The starting design was a 122-residue nanobody directed at a winged helix-turn-helix domain-containing protein from Rothia.

Target sequence: MSPEPVLSEPSPLPKLHEFMPAVLSYLSDGSVRTSKEIRSAVAEALGLSSRQLAAKLPSGRLVYADRTYWAYKYLEQWGAVKSPQHAHFVIMDKGRGLMVGMHYRRGGCQ

Starting nanobody: EVQLQASGGGFVQPGGSLRLSCAASGSIRSLLVVGWFRQAPGKEREFVSAIFTGFDGLSYYADSVKGRFTISRDNSKNTVYLQMNSLRAEDTATYYCAPVNPLNLRPAYDYWGQGTQVTVSS

Here is the predicted structure of the unmutated complex.
């Protein structure tokens, strides 16, 4: 496979760390969801356009799908979500803690 | 649980280089993201760089250091590094490393521990 050309403009899609909150939010009701359900829900939550949904990597894989995949794989590695069976995911307590944003509150004023 | 300790600071001339180390008391893979922050006297702490500890090791940089600083990791040594090149007087600060919450890119816990001083002489 030939190297991908150097891009001269900003990426048209949200970055990986922007996909992670959308994944956790979708899973926040505690339901077990499939990888396909997560991908669709995240695309909707991020408001991805038809152009963004169609963007492809050199391998032919869809960029948004690849970023959603890595988002839940990183969250799984950290223990924020768990895979109870192939291609299924559920939020864990550590993932709920990430969403609360522990220690991000401004100090001083009550 | 995993404690992070920054080291490797020092005195350097403008245009010089330093490499900072962030050593963990345990596995850095148990942390999702590790970041570098800096604080000059009388100024607020600011983000410098962050790296995901797993898989492909995605990294991020503040605009002010992009192209000059490089973050990296060595999982076998449980250490994250910050290579700082082309140093400027405005890079003078105490540098801290900390776990980062990937959802908002802020420190995951209260910021604590000693930093390492970097002084760029003008």
């Amino acid at each position: 496979m030939s190297p991908e050309p150097v891009l001269s403009e900003p990426s048209p899609l949200p970055k990986l760390h922007e996909f992670m909150p959308a994944v956790l939010s979708y899973l926040s009701d505690g339901s077990v969801r499939t990888s396909k359900e997560i991908r669709s829900a995240v695309a909707e939550a991020l408001g991805l356009s038809s152009r963004q949904l169609a963007a492809k990597l050199p391998s032919g894989r869809l960029v948004y799908a690849d970023r959603t995949y890595w988002a839940y794989k990183y969250l799984e590695q950290w223990g924020a979500v768990k895979s109870p069976q192939h291609a299924h995911f559920v939020i864990m307590d550590k993932g709920r803690g990430l969403m609360v944003g522990m220690h991000y509150r401004r100090g001083g004023c009550q | 649980e995993v404690q992070l300790q920054a080291s490797g600071g020092g005195f350097v001339q403008p245009g010089g280089s330093l490499r900072l180390s962030c050593a963990a008391s345990g596995s850095i893979r148990s942390l999702l993201v590790v970041g570098w922050f800096r604080q000059a006297p009388g100024k607020e702490r600011e983000f410098v760089s962050a790296i995901f500890t797993g898989f492909d090791g995605l990294s991020y940089y503040a605009d002010s250091v992009k192209g000059r600083f490089t973050i990296s990791r060595d999982n076998s040594k449980n250490t994250v590094y910050l290579q700082m090149n082309s140093l400027r007087a405005e890079d003078t600060a105490t540098y801290y490393c900390a776990p980062v919450n990937p959802l908002n890119l802020r420190p995951a816990y209260d910021y604590w521990g000693q930093g390492t001083q970097v002084t760029v002489s003008s």

Residues are numbered sequentially along each chain, not by an antibody scheme. All structures and binding outcomes here were computed, not measured.

The nanobody sat against a largely helical surface. In CDR1, Ser30 and Leu32 met the target's Trp78, with Leu32 also against Tyr74. In CDR2, Phe52 lay on the target's Met20 and Tyr74, and Phe55 on Trp70, Lys73, Tyr74 and Gln77. In CDR3, Leu103 covered a greasy target patch of Met20, Pro21, Leu24 and Leu98. Each mutant below is compared with its parent, the best design up to that point.

## Positions 52, 54, 102 and 109

The predicted effect of F52I/G54N/P102I/Y109K on binding was negative. The mutant had no reliable pose. Losing the Phe52 ring from the target's Met20 and Tyr74 may have hurt, as might replacing Gly54, whose backbone hydrogen-bonded to Tyr74. The starting design was kept.

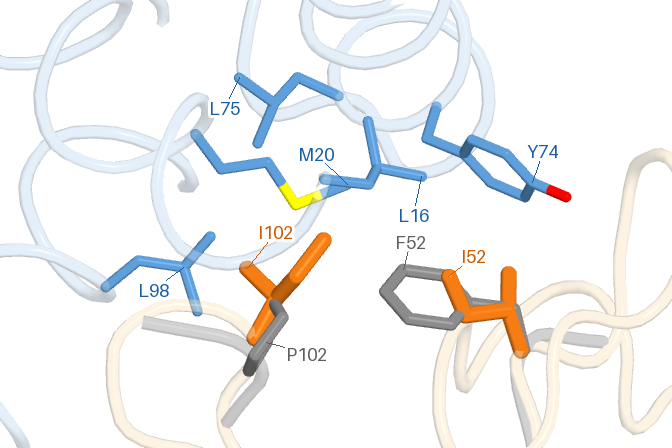
P102I and F52I, overlaid on the parent's pose near target Met20, Tyr74 and Leu98, with old side chains gray, new ones orange and target residues blue. These views use one predicted model apiece and draw its polar contacts as dashes; the description keeps to bonds found in a majority of the models.

## Positions 55, 101, 102 and 105

For F55Y/N101T/P102R/L105T, the model expected binding to fall. It could not place the mutant with confidence. The binder's Phe55 and Leu105, which had rested on target Trp70 and His17 respectively, both became more polar, but no single mutation could be blamed.

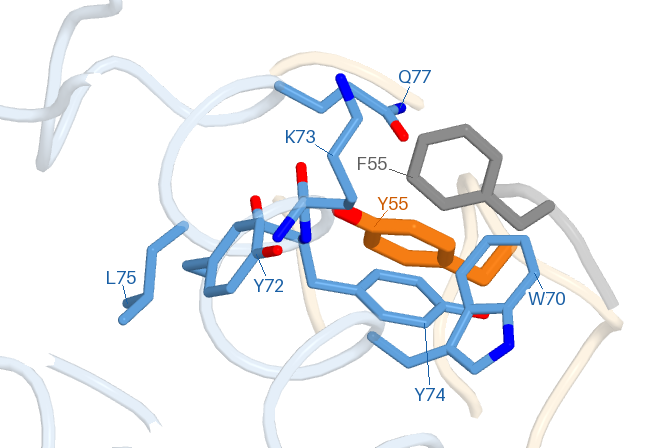
F55Y, overlaid on the parent's pose beside target Trp70, Lys73, Tyr74 and Gln77.

## Positions 103 and 110

The L103G/D110N mutant was predicted to bind more weakly than its parent. Its pose was uncertain. Glycine left no side chain to cover the target's Met20, Pro21, Leu24 and Leu98, the likelier cause, since the binder's Asp110 had made no lasting contact.

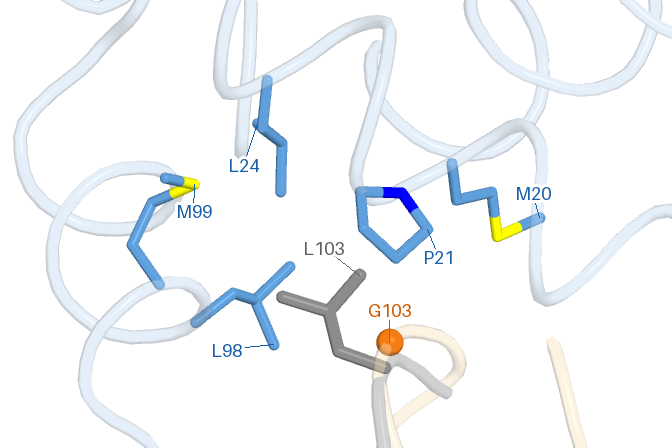
L103G beside target Met20, Pro21, Leu24 and Leu98.

## Positions 106 and 109

R106D/Y109Q reduced predicted binding. No dependable pose emerged, and the contacts do not explain why: the binder's Arg106 had only grazed the target's Tyr104 and Arg106, and its Tyr109 had no consistent partner. The starting design remained the parent.

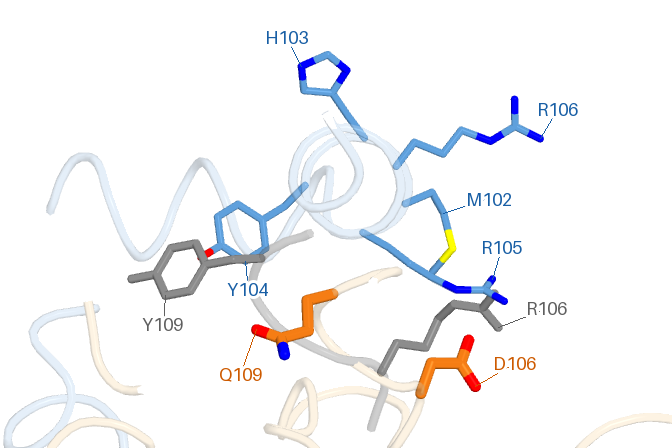
R106D and Y109Q near target Tyr104, Arg105 and Arg106.

## Positions 101 and 103

With N101D/L103V, the modelled hold on the target tightened. The nanobody shifted, and Asp101 settled against target Trp78 and Leu98, where asparagine had made only glancing contacts. The shorter Val103 met target Met20 and Met102, while the binder's Asn104 gained a hydrogen bond to the backbone of Leu98. The binder's Leu58 and Leu105 lost their contacts. The pair may have let CDR3 seat better, and it became the new parent.

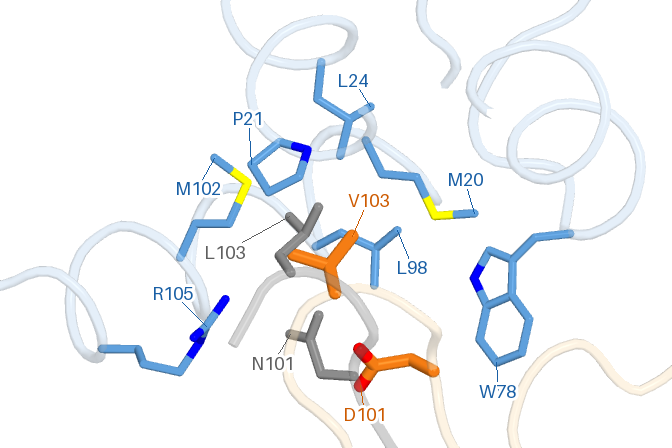
L103V and N101D among target Met20, Trp78, Leu98 and Met102.

## Position 103

The computed effect of V103W was strongly negative. Valine had fitted against the target's Met20 and Met102, whereas the tryptophan mutant found no convincing pose. The bulky indole probably needed more room than this spot offered.

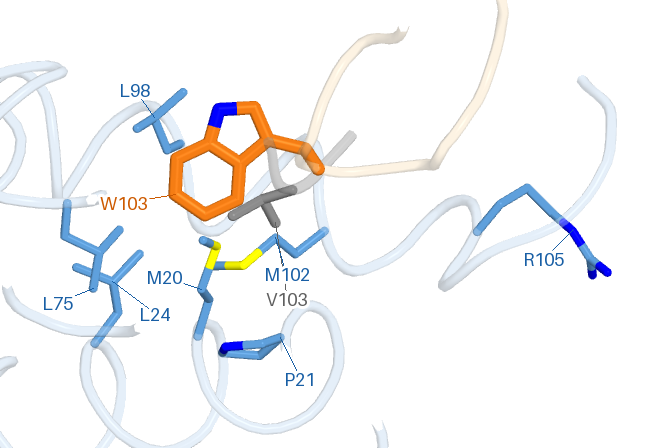
V103W near target Met20, Leu98 and Met102.

## Positions 52 and 104

For F52V/N104L, the model expected binding to fall sharply. The pose became unreliable. The binder's Phe52 had by then been resting on target His17, and its Asn104 had hydrogen-bonded to the backbone of Leu98 and Met102. Valine has less reach and leucine lacks an amide, so either could have mattered.

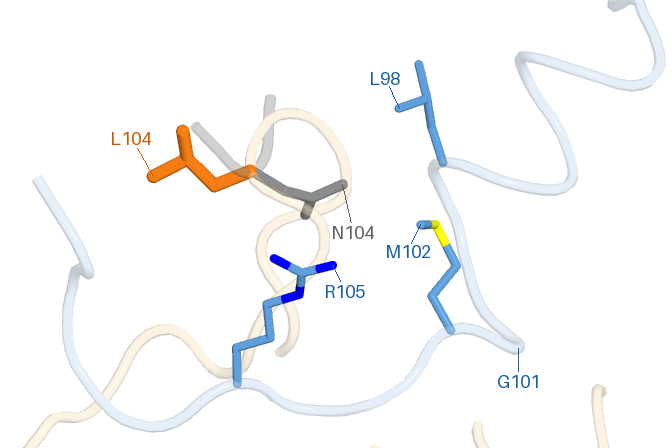
N104L beside target Leu98, Gly101 and Met102.

## An aromatic at 104

N104F was expected to bind less well than the parent. In a shifted pose, the ring lay on target Met102 and the binder's Leu58 regained target Leu16, but asparagine's hydrogen bonds were gone. The added hydrophobic contact apparently did not make up for them.

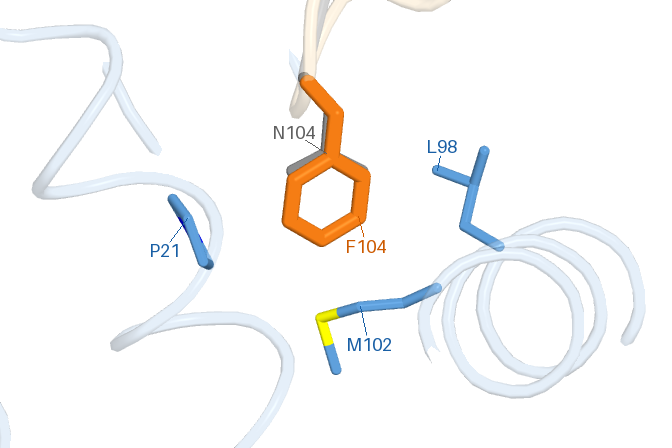
N104F near target Pro21, Leu98 and Met102, with the parent overlaid on the new pose.

## Glycine at 104

N104G lowered predicted binding. The mutant could not be placed reliably. Like leucine and phenylalanine, glycine has no side-chain group to pair with the target's backbone, which suggests that asparagine's amide was what counted. Asn104 stayed.

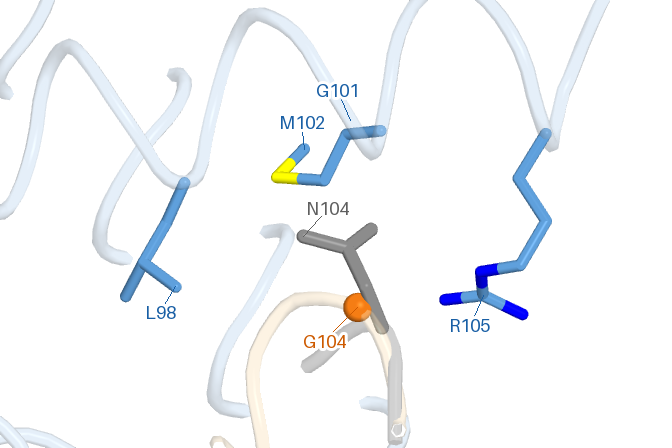
N104G, overlaid on the parent's pose beside target Leu98, Gly101 and Met102.

## Position 105

L105F gave a tighter predicted hold on the target. Leucine had made no steady contact in the parent, but phenylalanine reached target His17, plausibly because its broad, flat ring suits an imidazole. The pose shifted, and the binder's Tyr60 gained a hydrogen bond to the His17 backbone. This mutant became the parent.

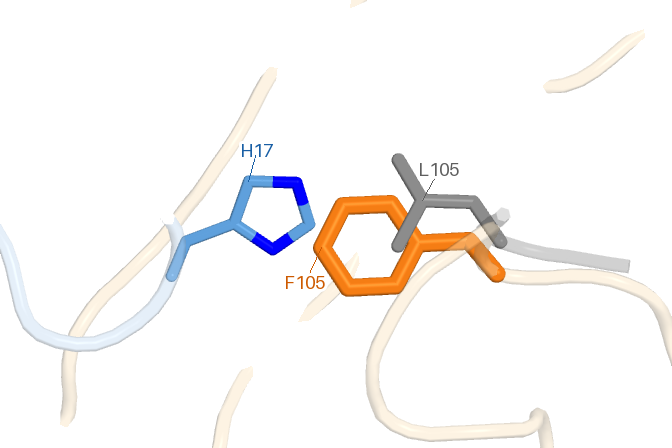
L105F beside target His17.

## Positions 29 and 31

The predicted effect of R29N/L31K was positive. Asn29 hydrogen-bonded to target Gln77, which arginine had only brushed. Lys31 lay along target Lys73, Tyr74 and Gln77, where leucine had found no partner; lysine's long chain can pack while its charged tip stays in water. The binder's Ser30 and Val33 also engaged target Tyr74, although Leu32 lost contacts and Tyr60 lost its new hydrogen bond. Both mutations were carried forward.

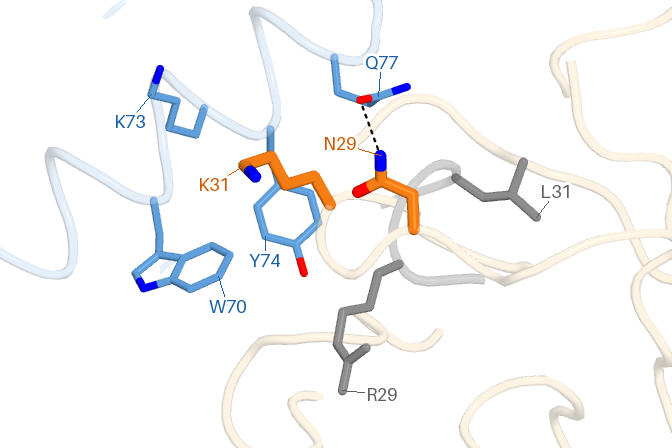
L31K and R29N near target Trp70, Lys73, Tyr74 and Gln77, with the parent overlaid on the new pose.

## Positions 52, 55, 101 and 108

For F52I/F55K/D101F/A108L, the model expected a steep drop in binding. No credible pose remained. Two binder rings were removed: Phe52 from target Leu16, Met20 and Tyr74, and Phe55 from Leu16, Arg67 and Trp70. Positions 101 and 108 also grew bulkier against target Trp78. Lost packing and crowding are both plausible causes.

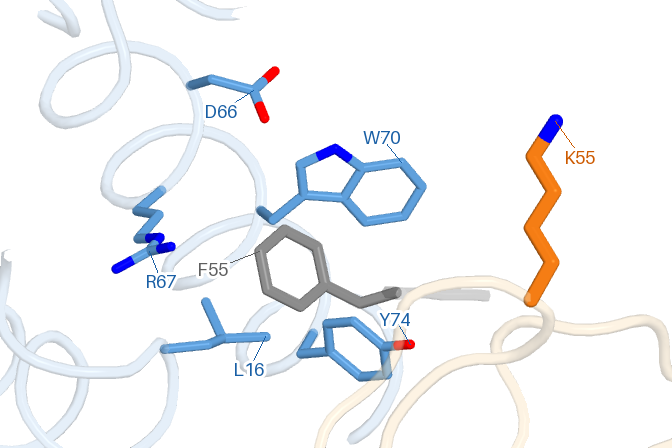
F55K, overlaid on the parent's pose near target Leu16, Arg67 and Trp70.

## Positions 30, 32, 58 and 100

S30D/L32I/L58S/V100T was predicted to bind more strongly than the parent. Ile32 packed against target Gln77, where leucine had merely skimmed Tyr74. Asp30 kept serine's backbone hydrogen bond to Tyr74, and the binder's Thr53 added another. Ser58 gave up leucine's contacts with target Lys15 and Leu16, while Thr100, like valine, hardly touched Trp78. No one mutation could take the credit, and all four entered the parent.

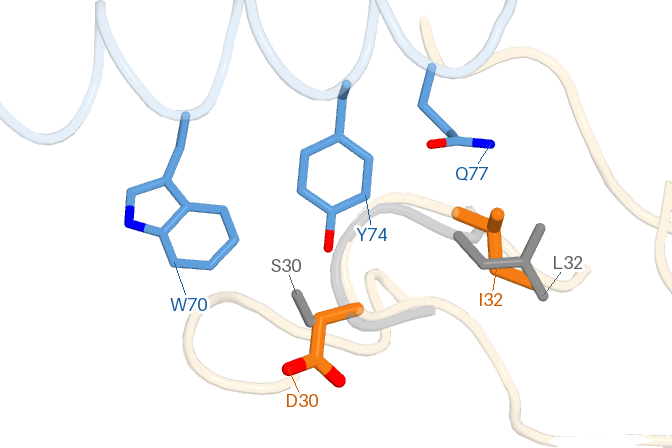
S30D and L32I near target Trp70, Tyr74 and Gln77.

## Positions 31 and 106

K31M/R106N greatly reduced predicted binding. Met31 did not keep lysine's contacts with target Trp70, Lys73 and Gln77, and Asn106 lost arginine's hydrogen bond to the backbone of target Val100, perhaps for lack of reach. The bond from the binder's Asn29 to Gln77 also disappeared, so both CDR1 and CDR3 lost anchors.

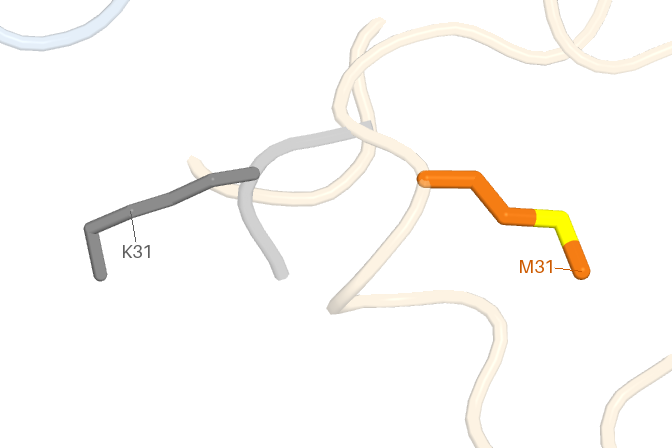
K31M, with the parent overlaid on the new pose and no target residue close enough to be drawn.

## Positions 55 and 101

With F55L/D101T, the modelled hold became much looser. Leu55 still touched target Leu16 and Tyr74 but lost phenylalanine's packing on Arg67 and Trp70, while Thr101 kept aspartate's partners. Despite some new contacts, the binder's Asn29 and Asp30 lost their hydrogen bonds. The missing ring is a plausible cause, though it was not tested alone.

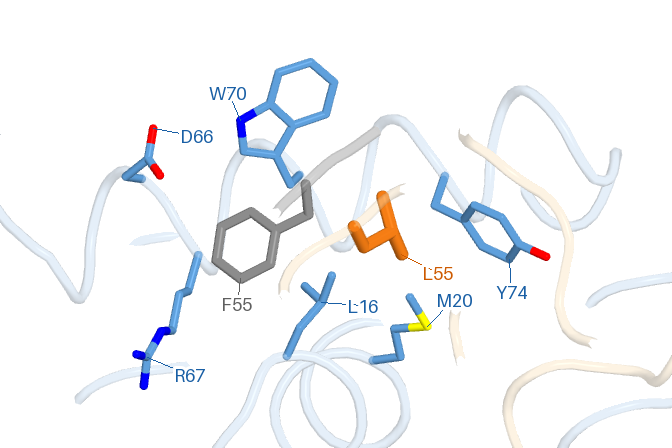
F55L among target Leu16, Arg67, Trp70 and Tyr74.

## Positions 103 and 105

The predicted effect of V103L/F105L was negative. Leu103 touched more target residues than valine, adding Met20 and Pro21, but lost the backbone hydrogen bond to His17. The binder's Leu105 and Phe52 also lost contact with His17. Broader packing at 103 apparently could not offset that, and the parent stood.

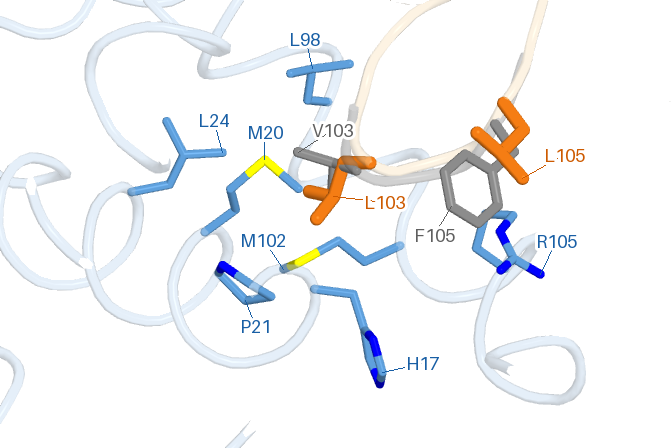
V103L and F105L near target His17, Met20, Pro21 and Met102.

## What the target wants

The best design was the starting nanobody with R29N/S30D/L31K/L32I/L58S/V100T/N101D/L103V/L105F. It was predicted to bind far better than the start, with a confidently modelled interface.

Final nanobody: EVQLQASGGGFVQPGGSLRLSCAASGSINDKIVVGWFRQAPGKEREFVSAIFTGFDGSSYYADSVKGRFTISRDNSKNTVYLQMNSLRAEDTATYYCAPTDPVNFRPAYDYWGQGTQVTVSS

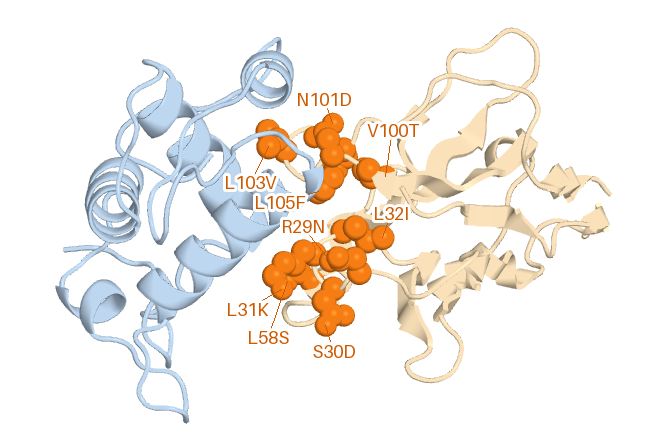
The final complex, with the target pale blue, the binder pale orange and side chains that differ from the start as orange spheres.

The predictions favor a binder that surrounds the target's Tyr74 with backbone hydrogen bonds from CDR1 and CDR2 and covers the nearby hydrophobic surface. Phenylalanines at binder positions 52 and 55 supplied much of that cover, while Asn29 and Lys31 engaged the target around Gln77. These preferences rest on combined mutations.

The clearest evidence came from single mutations in CDR3. There the predictions favor a compact hydrophobic residue at 103, asparagine at 104 to pair with the target's backbone, and an aromatic ring at 105 against target His17. They also lean toward keeping the binder's Asp101 against target Trp78 and Leu98, and its long Arg106 reaching the backbone of target Val100. They argue against tryptophan at 103, removing the amide at 104, and giving up the CDR2 phenylalanines.